Designing a minibinder against hydrogenase maturation factor HypA

This site posed two chemical problems: an exposed strand, rich in acidic and aromatic residues, offered backbone groups for hydrogen bonding, while the neighbouring helix presented small nonpolar side chains to be covered. The target was HypA from Actinomycetota, and the starting binder was a 63-residue protein that paired with the strand and laid its sheet against the helix. All structures and outcomes here were model predictions, and experiments might show otherwise.

Target sequence: MVMHELGLLTAVVEAILQAADTASASKVNEVSLKVGTLSGAVPEALYGAWPIATDRTICEDAQLRLNVIPATVYCSKCRQNVTIDEFFALLCPVCATPTGQLATGREFEIEWVEWDCPDTVGAPAAGTDTGSMLATTNTSKLD

Starting binder, the first lead: QNKKKIKRKRVYMNARFIVYPAGTEPEYYEDEDGNYYITIYEDDEYVYAVYFGPMTEEVIGEQ

Computed backbone of the complex, before any changes:
């Protein structure tokens, strides 16, 4: 459902905003997500919800990139990961050996973000602005 | 403004999301590798927790 994907993307944006705040990032340009085919998240719904989730944040207008990850299991007889159909995860589709654990397919992760950061120097020009400063502290308390 | 230098970075976050029912209080814990979970967002139906793994970054441009 679109509502679930909006909740997921809202959580993604909140995680990015917290990391961006720590890094003093000013603008997010692109976000890449890993989305497993068994994650329950639908790519088309994610793309549809992205503008809503990013609205009025530094992620607004950021490009969303989805890296869709197929479901795989390790087959010990084939000694490799094999892609499985989501309906028949019990047996290797190549050799019919019973399979156990997914190796991939349940991901819902931020792979990477691209953002703009100011110079790490951080100080204003002149270096004295913030010294008189702390003007930001009391005003918000009044209301 | 020409007063600030801006670096463009790609930050590899490896941030995995876990969804719990509303009213869940996910415990704040470290796994055996030292990574941890925190609650990041919640609505009427769900609590969304994030697991932060190791982060790396690269500068991909400057202004």
């Amino acid at each position: 459902m679109v509502m679930h994907e909006l909740g997921l993307l809202t959580a993604v944006v909140e995680a990015i905003l917290q990391a961006a705040d720590t890094a003093s990032a000013s603008k997010v340009n692109e976000v890449s997500l890993k989305v497993g085919t068994l994650s329950g998240a639908v790519p088309e719904a994610l793309y549809g919800a992205w503008p809503i989730a990013t609205d009025r944040t530094i992620c607004e207008d950021a490009q969303l990139r989805l890296n869709v990850i197929p479901a795989t299991v390790y087959c010990s007889k084939c000694r490799q990961n094999v892609t499985i159909d989501e309906f028949f995860a019990l047996l290797c589709p190549v050799c019919a050996t019973p399979t156990g654990q997914l190796a991939t397919g349940r991901e819902f992760e931020i792979e990477w973000v691209e953002w703009d950061c100011p110079d790490t120097v951080g100080a204003p020009a002149a270096g004295t602005d913030t010294g008189s400063m702390l003007a930001t502290t009391n005003t918000s308390k009044l209301d | 403004q020409n007063k600030k230098k801006i670096k463009r970075k790609r930050v590899y976050m490896n941030a995995r999301f876990i969804v719990y029912p509303a009213g869940t209080e996910p415990e704040y814990y470290e796994d055996e590798d030292g990574n941890y979970y925190i609650t990041i967002y919640e609505d009427d139906e769900y609590v969304y927790a994030v697991y932060f793994g190791p982060m790396t970054e690269e500068v991909i441009g400057e202004q």

1. The first candidate was V11I+Y12P+D43E. Binder Val11 and Tyr12 had rested on target Trp115 and Trp112 respectively, while binder Asp43 grazed target Gly7. It ranked lower than the starting design. Ile11 kept its backbone hydrogen bond to target Val113, but Pro12 hardly reached target Trp112. Proline suits strands poorly and was a plausible cause, though it was not tested alone.

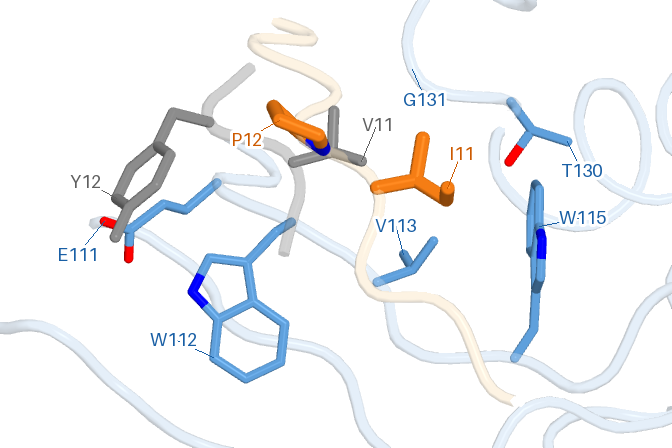
V11I+Y12P beside target Trp112, Val113 and Trp115, with old side chains gray, new ones orange and target residues blue. Each close-up shows one of several predicted models, with close polar atoms joined by dashes; the text goes by what most predictions agree on, which may be fewer bonds.

2. F17Y added a hydroxyl to binder Phe17, which sat between helix and strand against target Ala11, Val12, Ala15, Phe108 and Ile110. The swap was predicted to diminish binding. Tyr17 hydrogen-bonded to the backbone of target Val12, but the binder shifted and lost its backbone bond to target Phe108. Accommodating a polar group in this nonpolar groove probably displaced the ring.

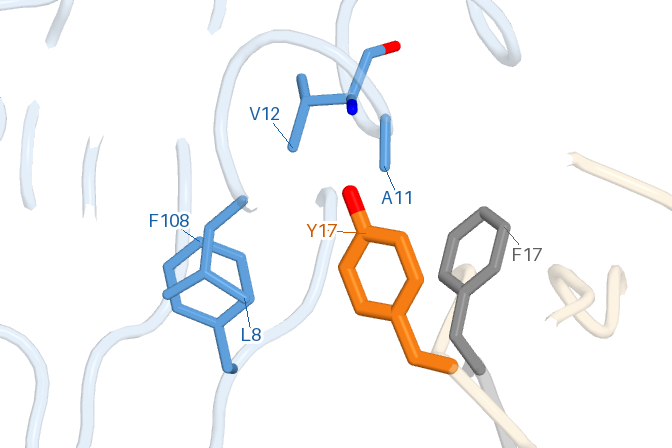
F17Y near target Ala11, Val12 and Phe108, with the old binder overlaid on the new pose.

3. V11W+F17L+Y41N altered the binder's contact with target Trp115, its groove residue, and its Tyr41, which had covered target Thr10 and Ala11. This candidate came out behind in the prediction. Trp11 kept the same partners, but Leu17 gave up target Val12, Ala15 and Ile110 while gaining Leu8, and Asn41 only brushed the helix. Thinner nonpolar packing may have been responsible.

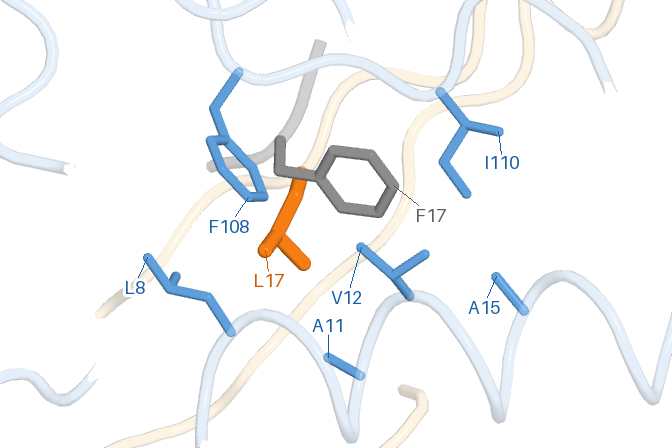
F17L among target Leu8, Ala11, Val12, Phe108 and Ile110.

4. R16K replaced binder Arg16, which lay against target Glu109. The swap was predicted to be tolerated, and the current lead stayed. Lys16 made the same contact, suggesting that either long, positive side chain suited this acidic neighbour.

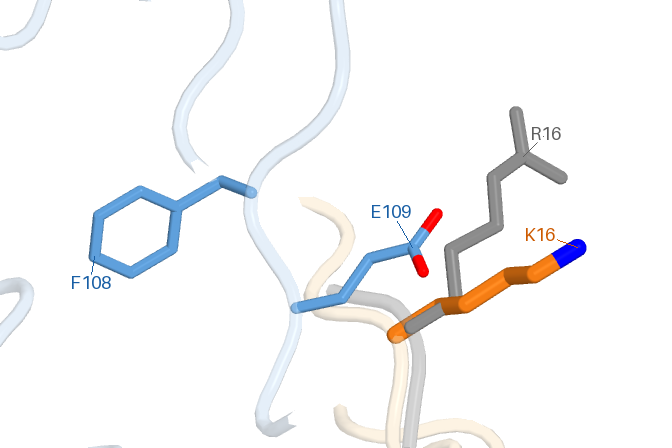
R16K beside target Phe108 and Glu109.

5. Next came R10E+M13Q+I40N. Binder Arg10 had formed a salt bridge with target Glu114, binder Met13 had nestled against target Ile110, Val113 and Trp115, and binder Ile40 had met target Ala11 and Glu14. The combination was predicted to be severely damaging. No reliable bound arrangement emerged. Charge repulsion and polar amides on nonpolar surfaces could both have contributed.

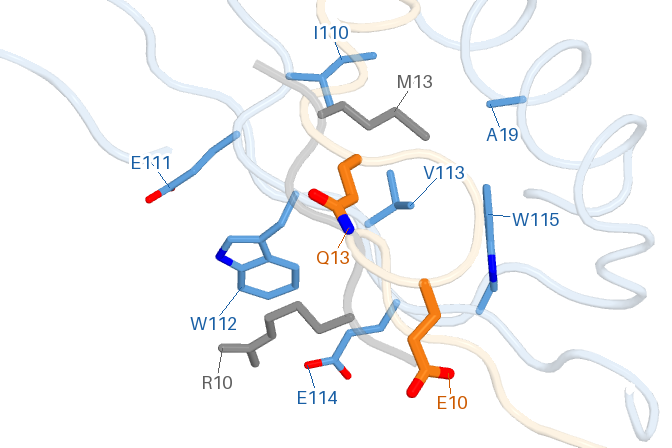
M13Q+R10E overlaid on the earlier pose, near target Ile110, Val113, Glu114 and Trp115.

6. Y12R removed the binder ring that leaned on target Trp112. It ranked level with the current lead and was not kept. Arg12 formed a salt bridge with target Glu111 instead, so an ion pair apparently compensated for the lost aromatic contact.

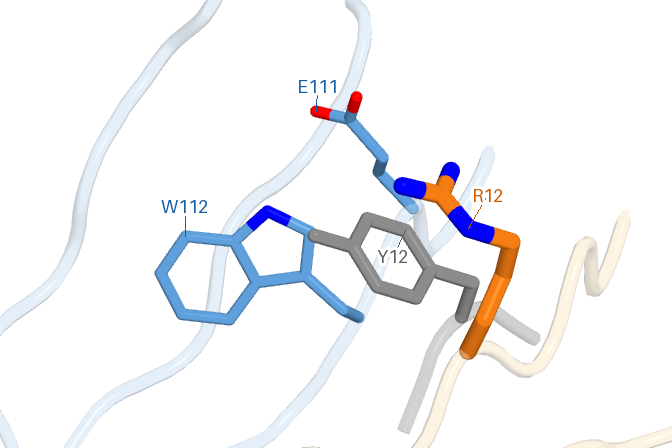
Y12R beside target Glu111 and Trp112.

7. K9G+A15I+Y48V changed binder Lys9, which touched target Cys117, binder Ala15, which touched target Ile110, and binder Tyr48, which covered target Gly7, Leu8 and Ala11. The candidate ranked far lower. Binder Ile15 reached target Ala15, but the pose moved, Gly9 retained only its backbone bond, and Val48 scarcely met the helix. Crowding, a more flexible strand and lost helix coverage were all possible causes.

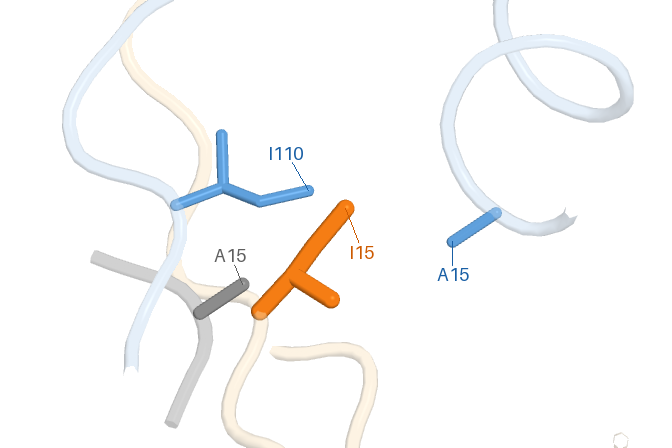
Binder swap A15I beside target Ala15 and Ile110.

8. In I6K+I40V+Y48F, the binder's helix-facing Ile40 and Tyr48 changed along with its Ile6, which had lain along target Asp116, Cys117 and Pro118. Predicted binding was essentially unchanged, and the current lead stood. In a shifted pose, Phe48 preserved the tyrosine's contacts, suggesting that the hydroxyl was dispensable. Val40 still met target Ala11, while Lys6 made only glancing contacts.

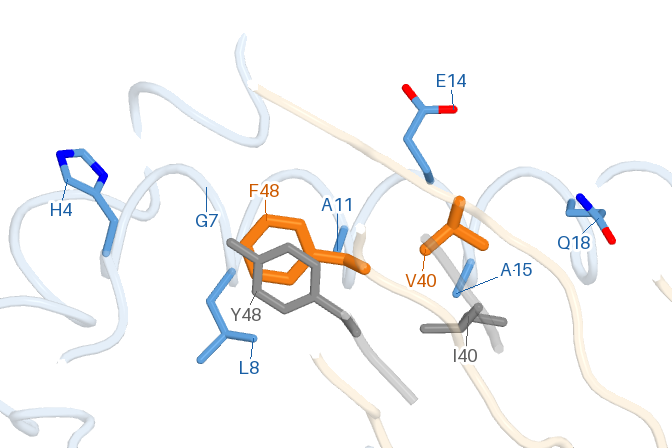
Y48F+I40V facing target Gly7, Leu8, Ala11 and Glu14.

9. V11P+F17K+V19I replaced binder Val11, backbone-paired with target Val113, binder Phe17 in the groove, and binder Val19, which skimmed target Leu8. These swaps were expected to hurt greatly. The binder could not be placed with confidence. Proline lacks the backbone NH used in strand pairing, and lysine is costly to bury, so either might have disrupted the interface.

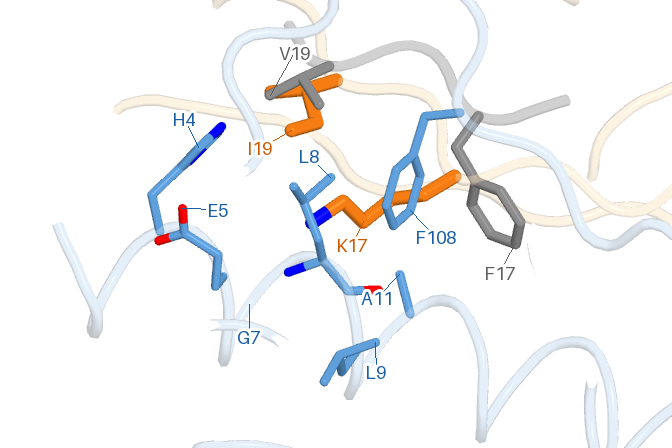
F17K+V19I overlaid on the earlier pose, near target Leu8, Ala11 and Phe108.

10. K3H changed binder Lys3, a loop residue with no lasting target contact. It came out ahead in the prediction and became the current lead. His3 also stayed clear of the target. Binder Lys7 gained a salt bridge to target Asp119, but that had appeared in candidates 3 and 8 too, so the contacts did not clearly explain the gain.

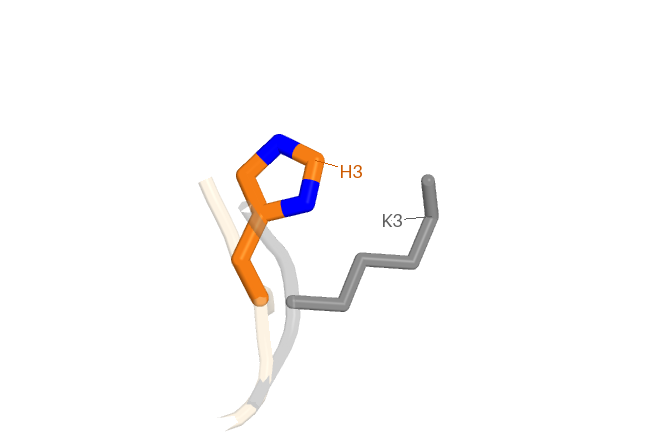
K3H, with no target residue near enough to be drawn.

11. R16Y put an aromatic ring where binder Arg16 had lain against target Glu109. The candidate ranked lower than the current lead. Tyr16 kept that contact, but the binder moved, and its Phe17 lost target Ala15, Ile110 and the backbone bond to Phe108. Since lysine had been tolerated, positive charge or flexibility here probably helped seat the adjacent groove residue.

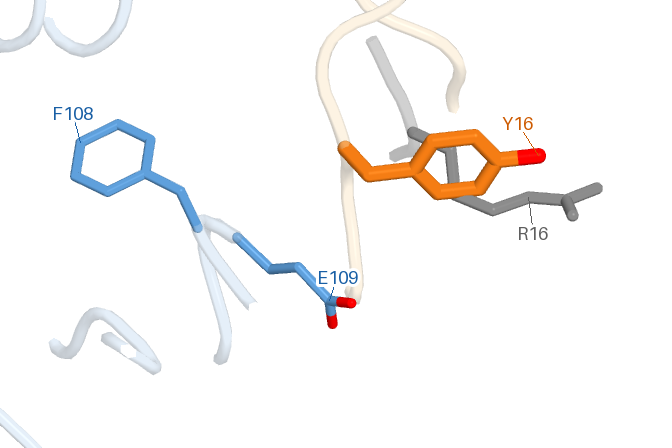
R16Y near target Phe108 and Glu109, with the old binder overlaid on the new pose.

12. K7E+M13Q+I38L altered binder Lys7, salt-bridged to target Asp119, binder Met13, amid target Ala19, Ile110, Val113 and Trp115, and binder Ile38, just touching target Gln18. The set was predicted to be damaging. Glu7 brought a like charge near target Asp119, Gln13 retained only target Ile110, and Leu38 changed little. Repulsion and lost nonpolar packing were both likely costs.

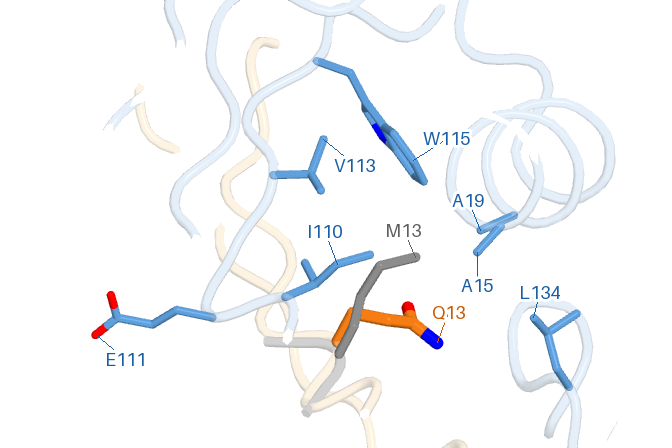
M13Q among target Ala19, Ile110, Val113 and Trp115.

13. With K9N+Y12E+F17P, the binder exchanged side chains that had touched target Cys117, target Trp112 and the groove, respectively. Binding was predicted to diminish sharply. No dependable complex was obtained. Pro17 could neither donate a backbone hydrogen bond to target Phe108 nor fill the ring's space, a likely problem, although the other swaps may have added to it.

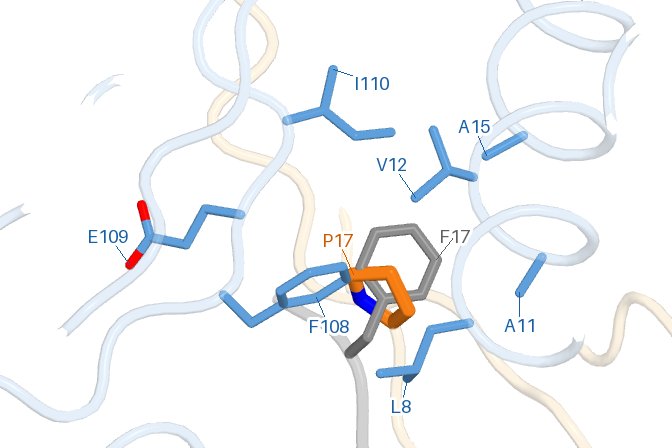
F17P near target Ala11, Val12, Phe108 and Ile110.

14. F17I+I38M+G53P changed the binder's groove residue, its Ile38 at the fringe of target Gln18, and its Gly53, in a loop without a steady partner. The candidate was predicted to boost binding and became the current lead. Ile17 held target Ala11, Val12 and Phe108, backbone bond included, and Met38 settled against target Gln18. Binder Tyr46 and Met55 gained target His4 and Ala19 respectively, though binder Met13 left target Trp115. A strand-favoring isoleucine, methionine's reach or a stiffer loop could each have helped.

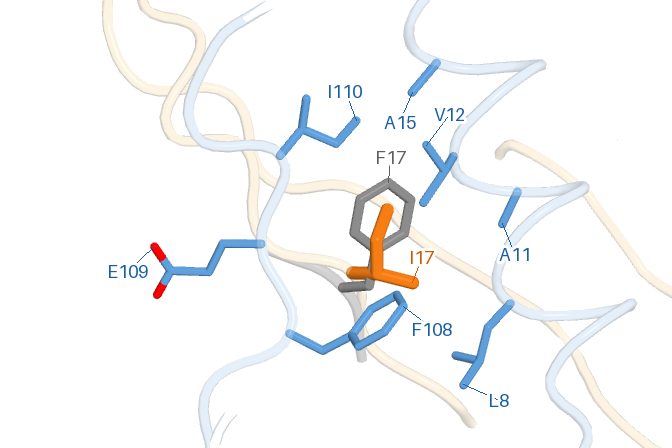
F17I among target Ala11, Val12, Phe108 and Ile110.

15. I60V shortened binder Ile60, which rested on target Glu114. The prediction was about even, so the swap was not carried forward. Val60 hardly reached the glutamate and the pose shifted, suggesting that this contact mattered little or was offset by new ones, such as binder Met55 against target Leu134.

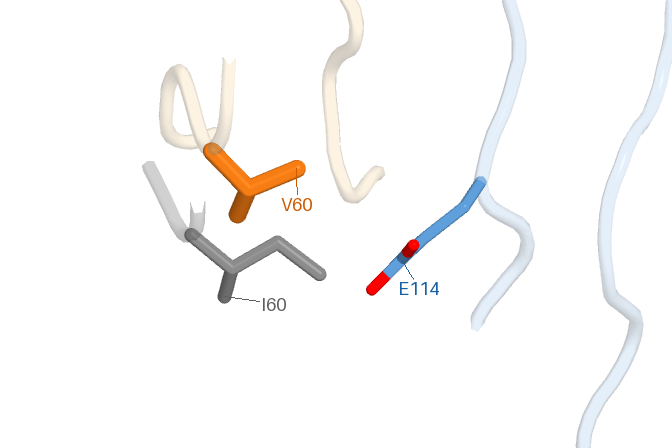
I60V beside target Glu114.

16. V19P+F52Q+I60V combined that shortening with changes to binder Val19, which grazed target Leu8, and binder Phe52, which lay on target Ala15. The set was predicted to be tolerated, leaving the current lead in place. Neither Pro19 nor Gln52 held a steady contact, while binder Ile17 gained target Ile110. The swapped positions appeared peripheral, which could explain why even proline was accommodated.

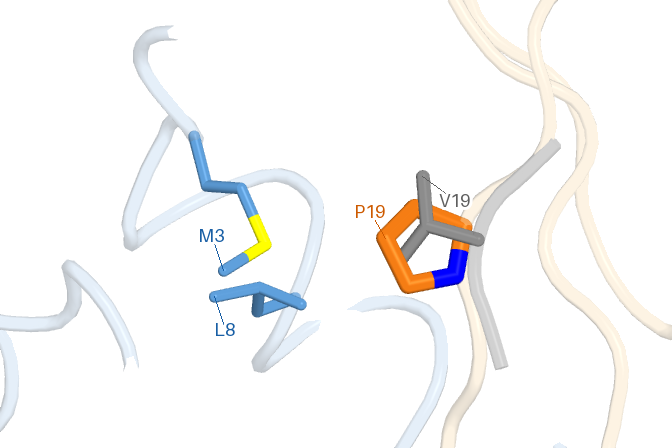
V19P near target Met3 and Leu8.

17. K5N+Y46A+V50I involved binder Lys5, backbone-bonded to target Asp119, and binder Tyr46 and Val50, which touched target His4 and Ala15 respectively. It fell behind the current lead in the prediction. Asn5 and Ile50 kept their partners, but Ala46 lost the histidine, and binder Ile17, Met38 and Ile40 each lost some helix contact. Looser helix coverage was the likely cost, with no single swap isolated.

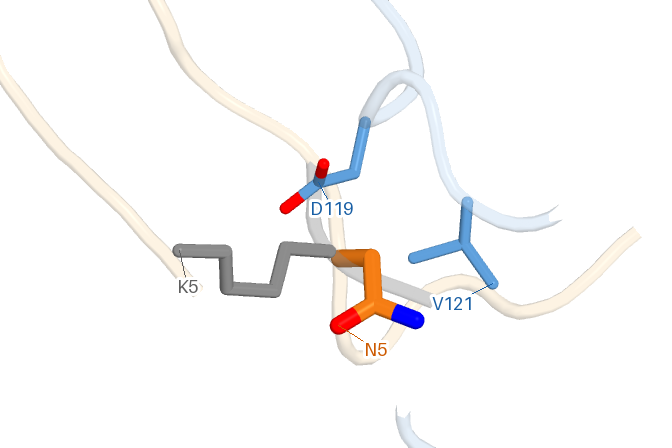
K5N beside target Asp119 and Val121.

18. I6K+I17F+D43S returned phenylalanine to the groove in place of binder Ile17, and changed binder Ile6, on target Asp116 and Cys117, and binder Asp43, near target Gly7. This candidate ranked far lower. Phe17 regained target Ile110 and Lys6 hydrogen-bonded to target Ser26, but the pose shifted, Ser43 had no steady partner, and binder Met55 left target Ala19. The ring may have suited this lead less well, though the contacts did not explain so large a drop.

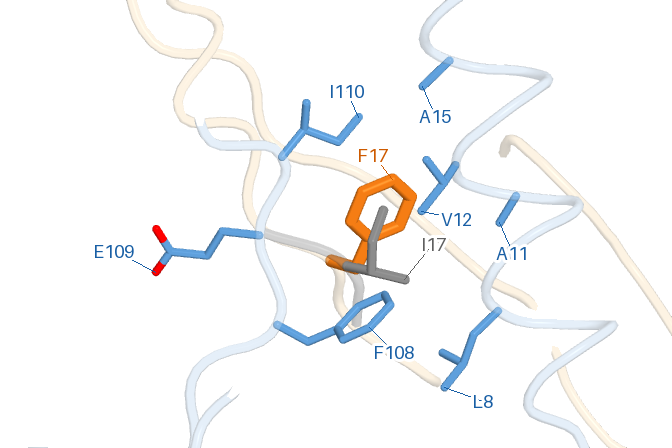
I17F among target Ala11, Val12, Phe108 and Ile110.

19. A15P+I40M+Y46F replaced binder Ala15, backbone-paired with target Ile110, binder Ile40, on target Ala11, Glu14 and Ala15, and binder Tyr46, on target His4. The swaps were expected to hurt badly, and none was kept. The bound position was left uncertain. Proline interrupting the strand pairing seemed the likeliest cause, but the other swaps could not be excluded.

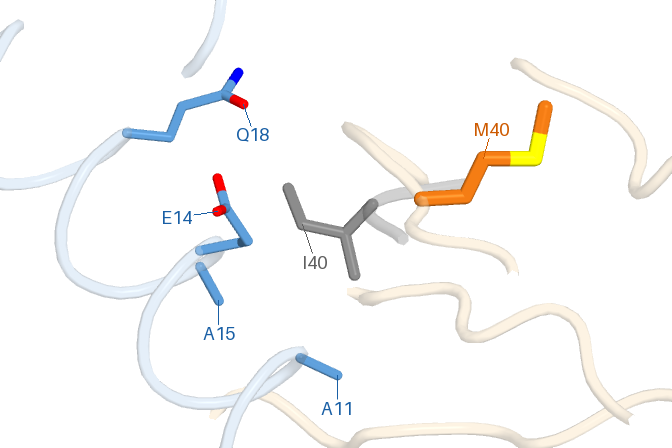
I40M overlaid on the earlier pose, near target Ala11, Glu14, Ala15 and Gln18.

The best design overall was candidate 14, carrying K3H+F17I+I38M+G53P. It ranked far higher than the start, and its interface was predicted with confidence.

Final sequence: QNHKKIKRKRVYMNARIIVYPAGTEPEYYEDEDGNYYMTIYEDDEYVYAVYFPPMTEEVIGEQ

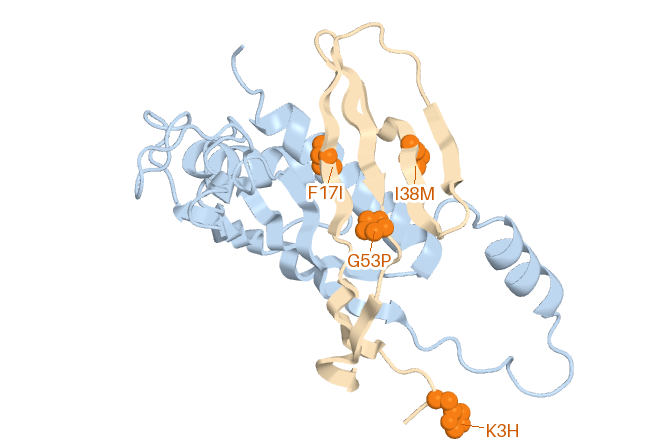
The final complex, with the target pale blue, the binder pale orange and side chains that differ from the start as orange spheres.

The predictions favored a binder whose residues 5 to 17 ran along target Phe108 to Asp119, held by backbone hydrogen bonds. At binder position 17 they favored a nonpolar side chain for the groove, with isoleucine in the best combination. The best design also kept a nonpolar Met13, a small Ala15, and positive residues at 7, 8, 10 and 16 facing target Asp119, Asp116, Glu114 and Glu109. Over the target helix, the favored binder surface comprised aliphatic side chains at 38, 40, 50 and 55 and aromatic rings at 41, 46 and 48. Binder positions 19, 52 and 60 appeared more forgiving, and position 12 accepted tyrosine or arginine.

The predictions disfavored tyrosine at binder positions 16 and 17, each tested alone. On the less direct evidence of combined swaps, they also argued against proline within the paired stretch, glutamate facing the target's acidic residues, polar side chains at 13 or 17, and trimming the rings that covered the helix.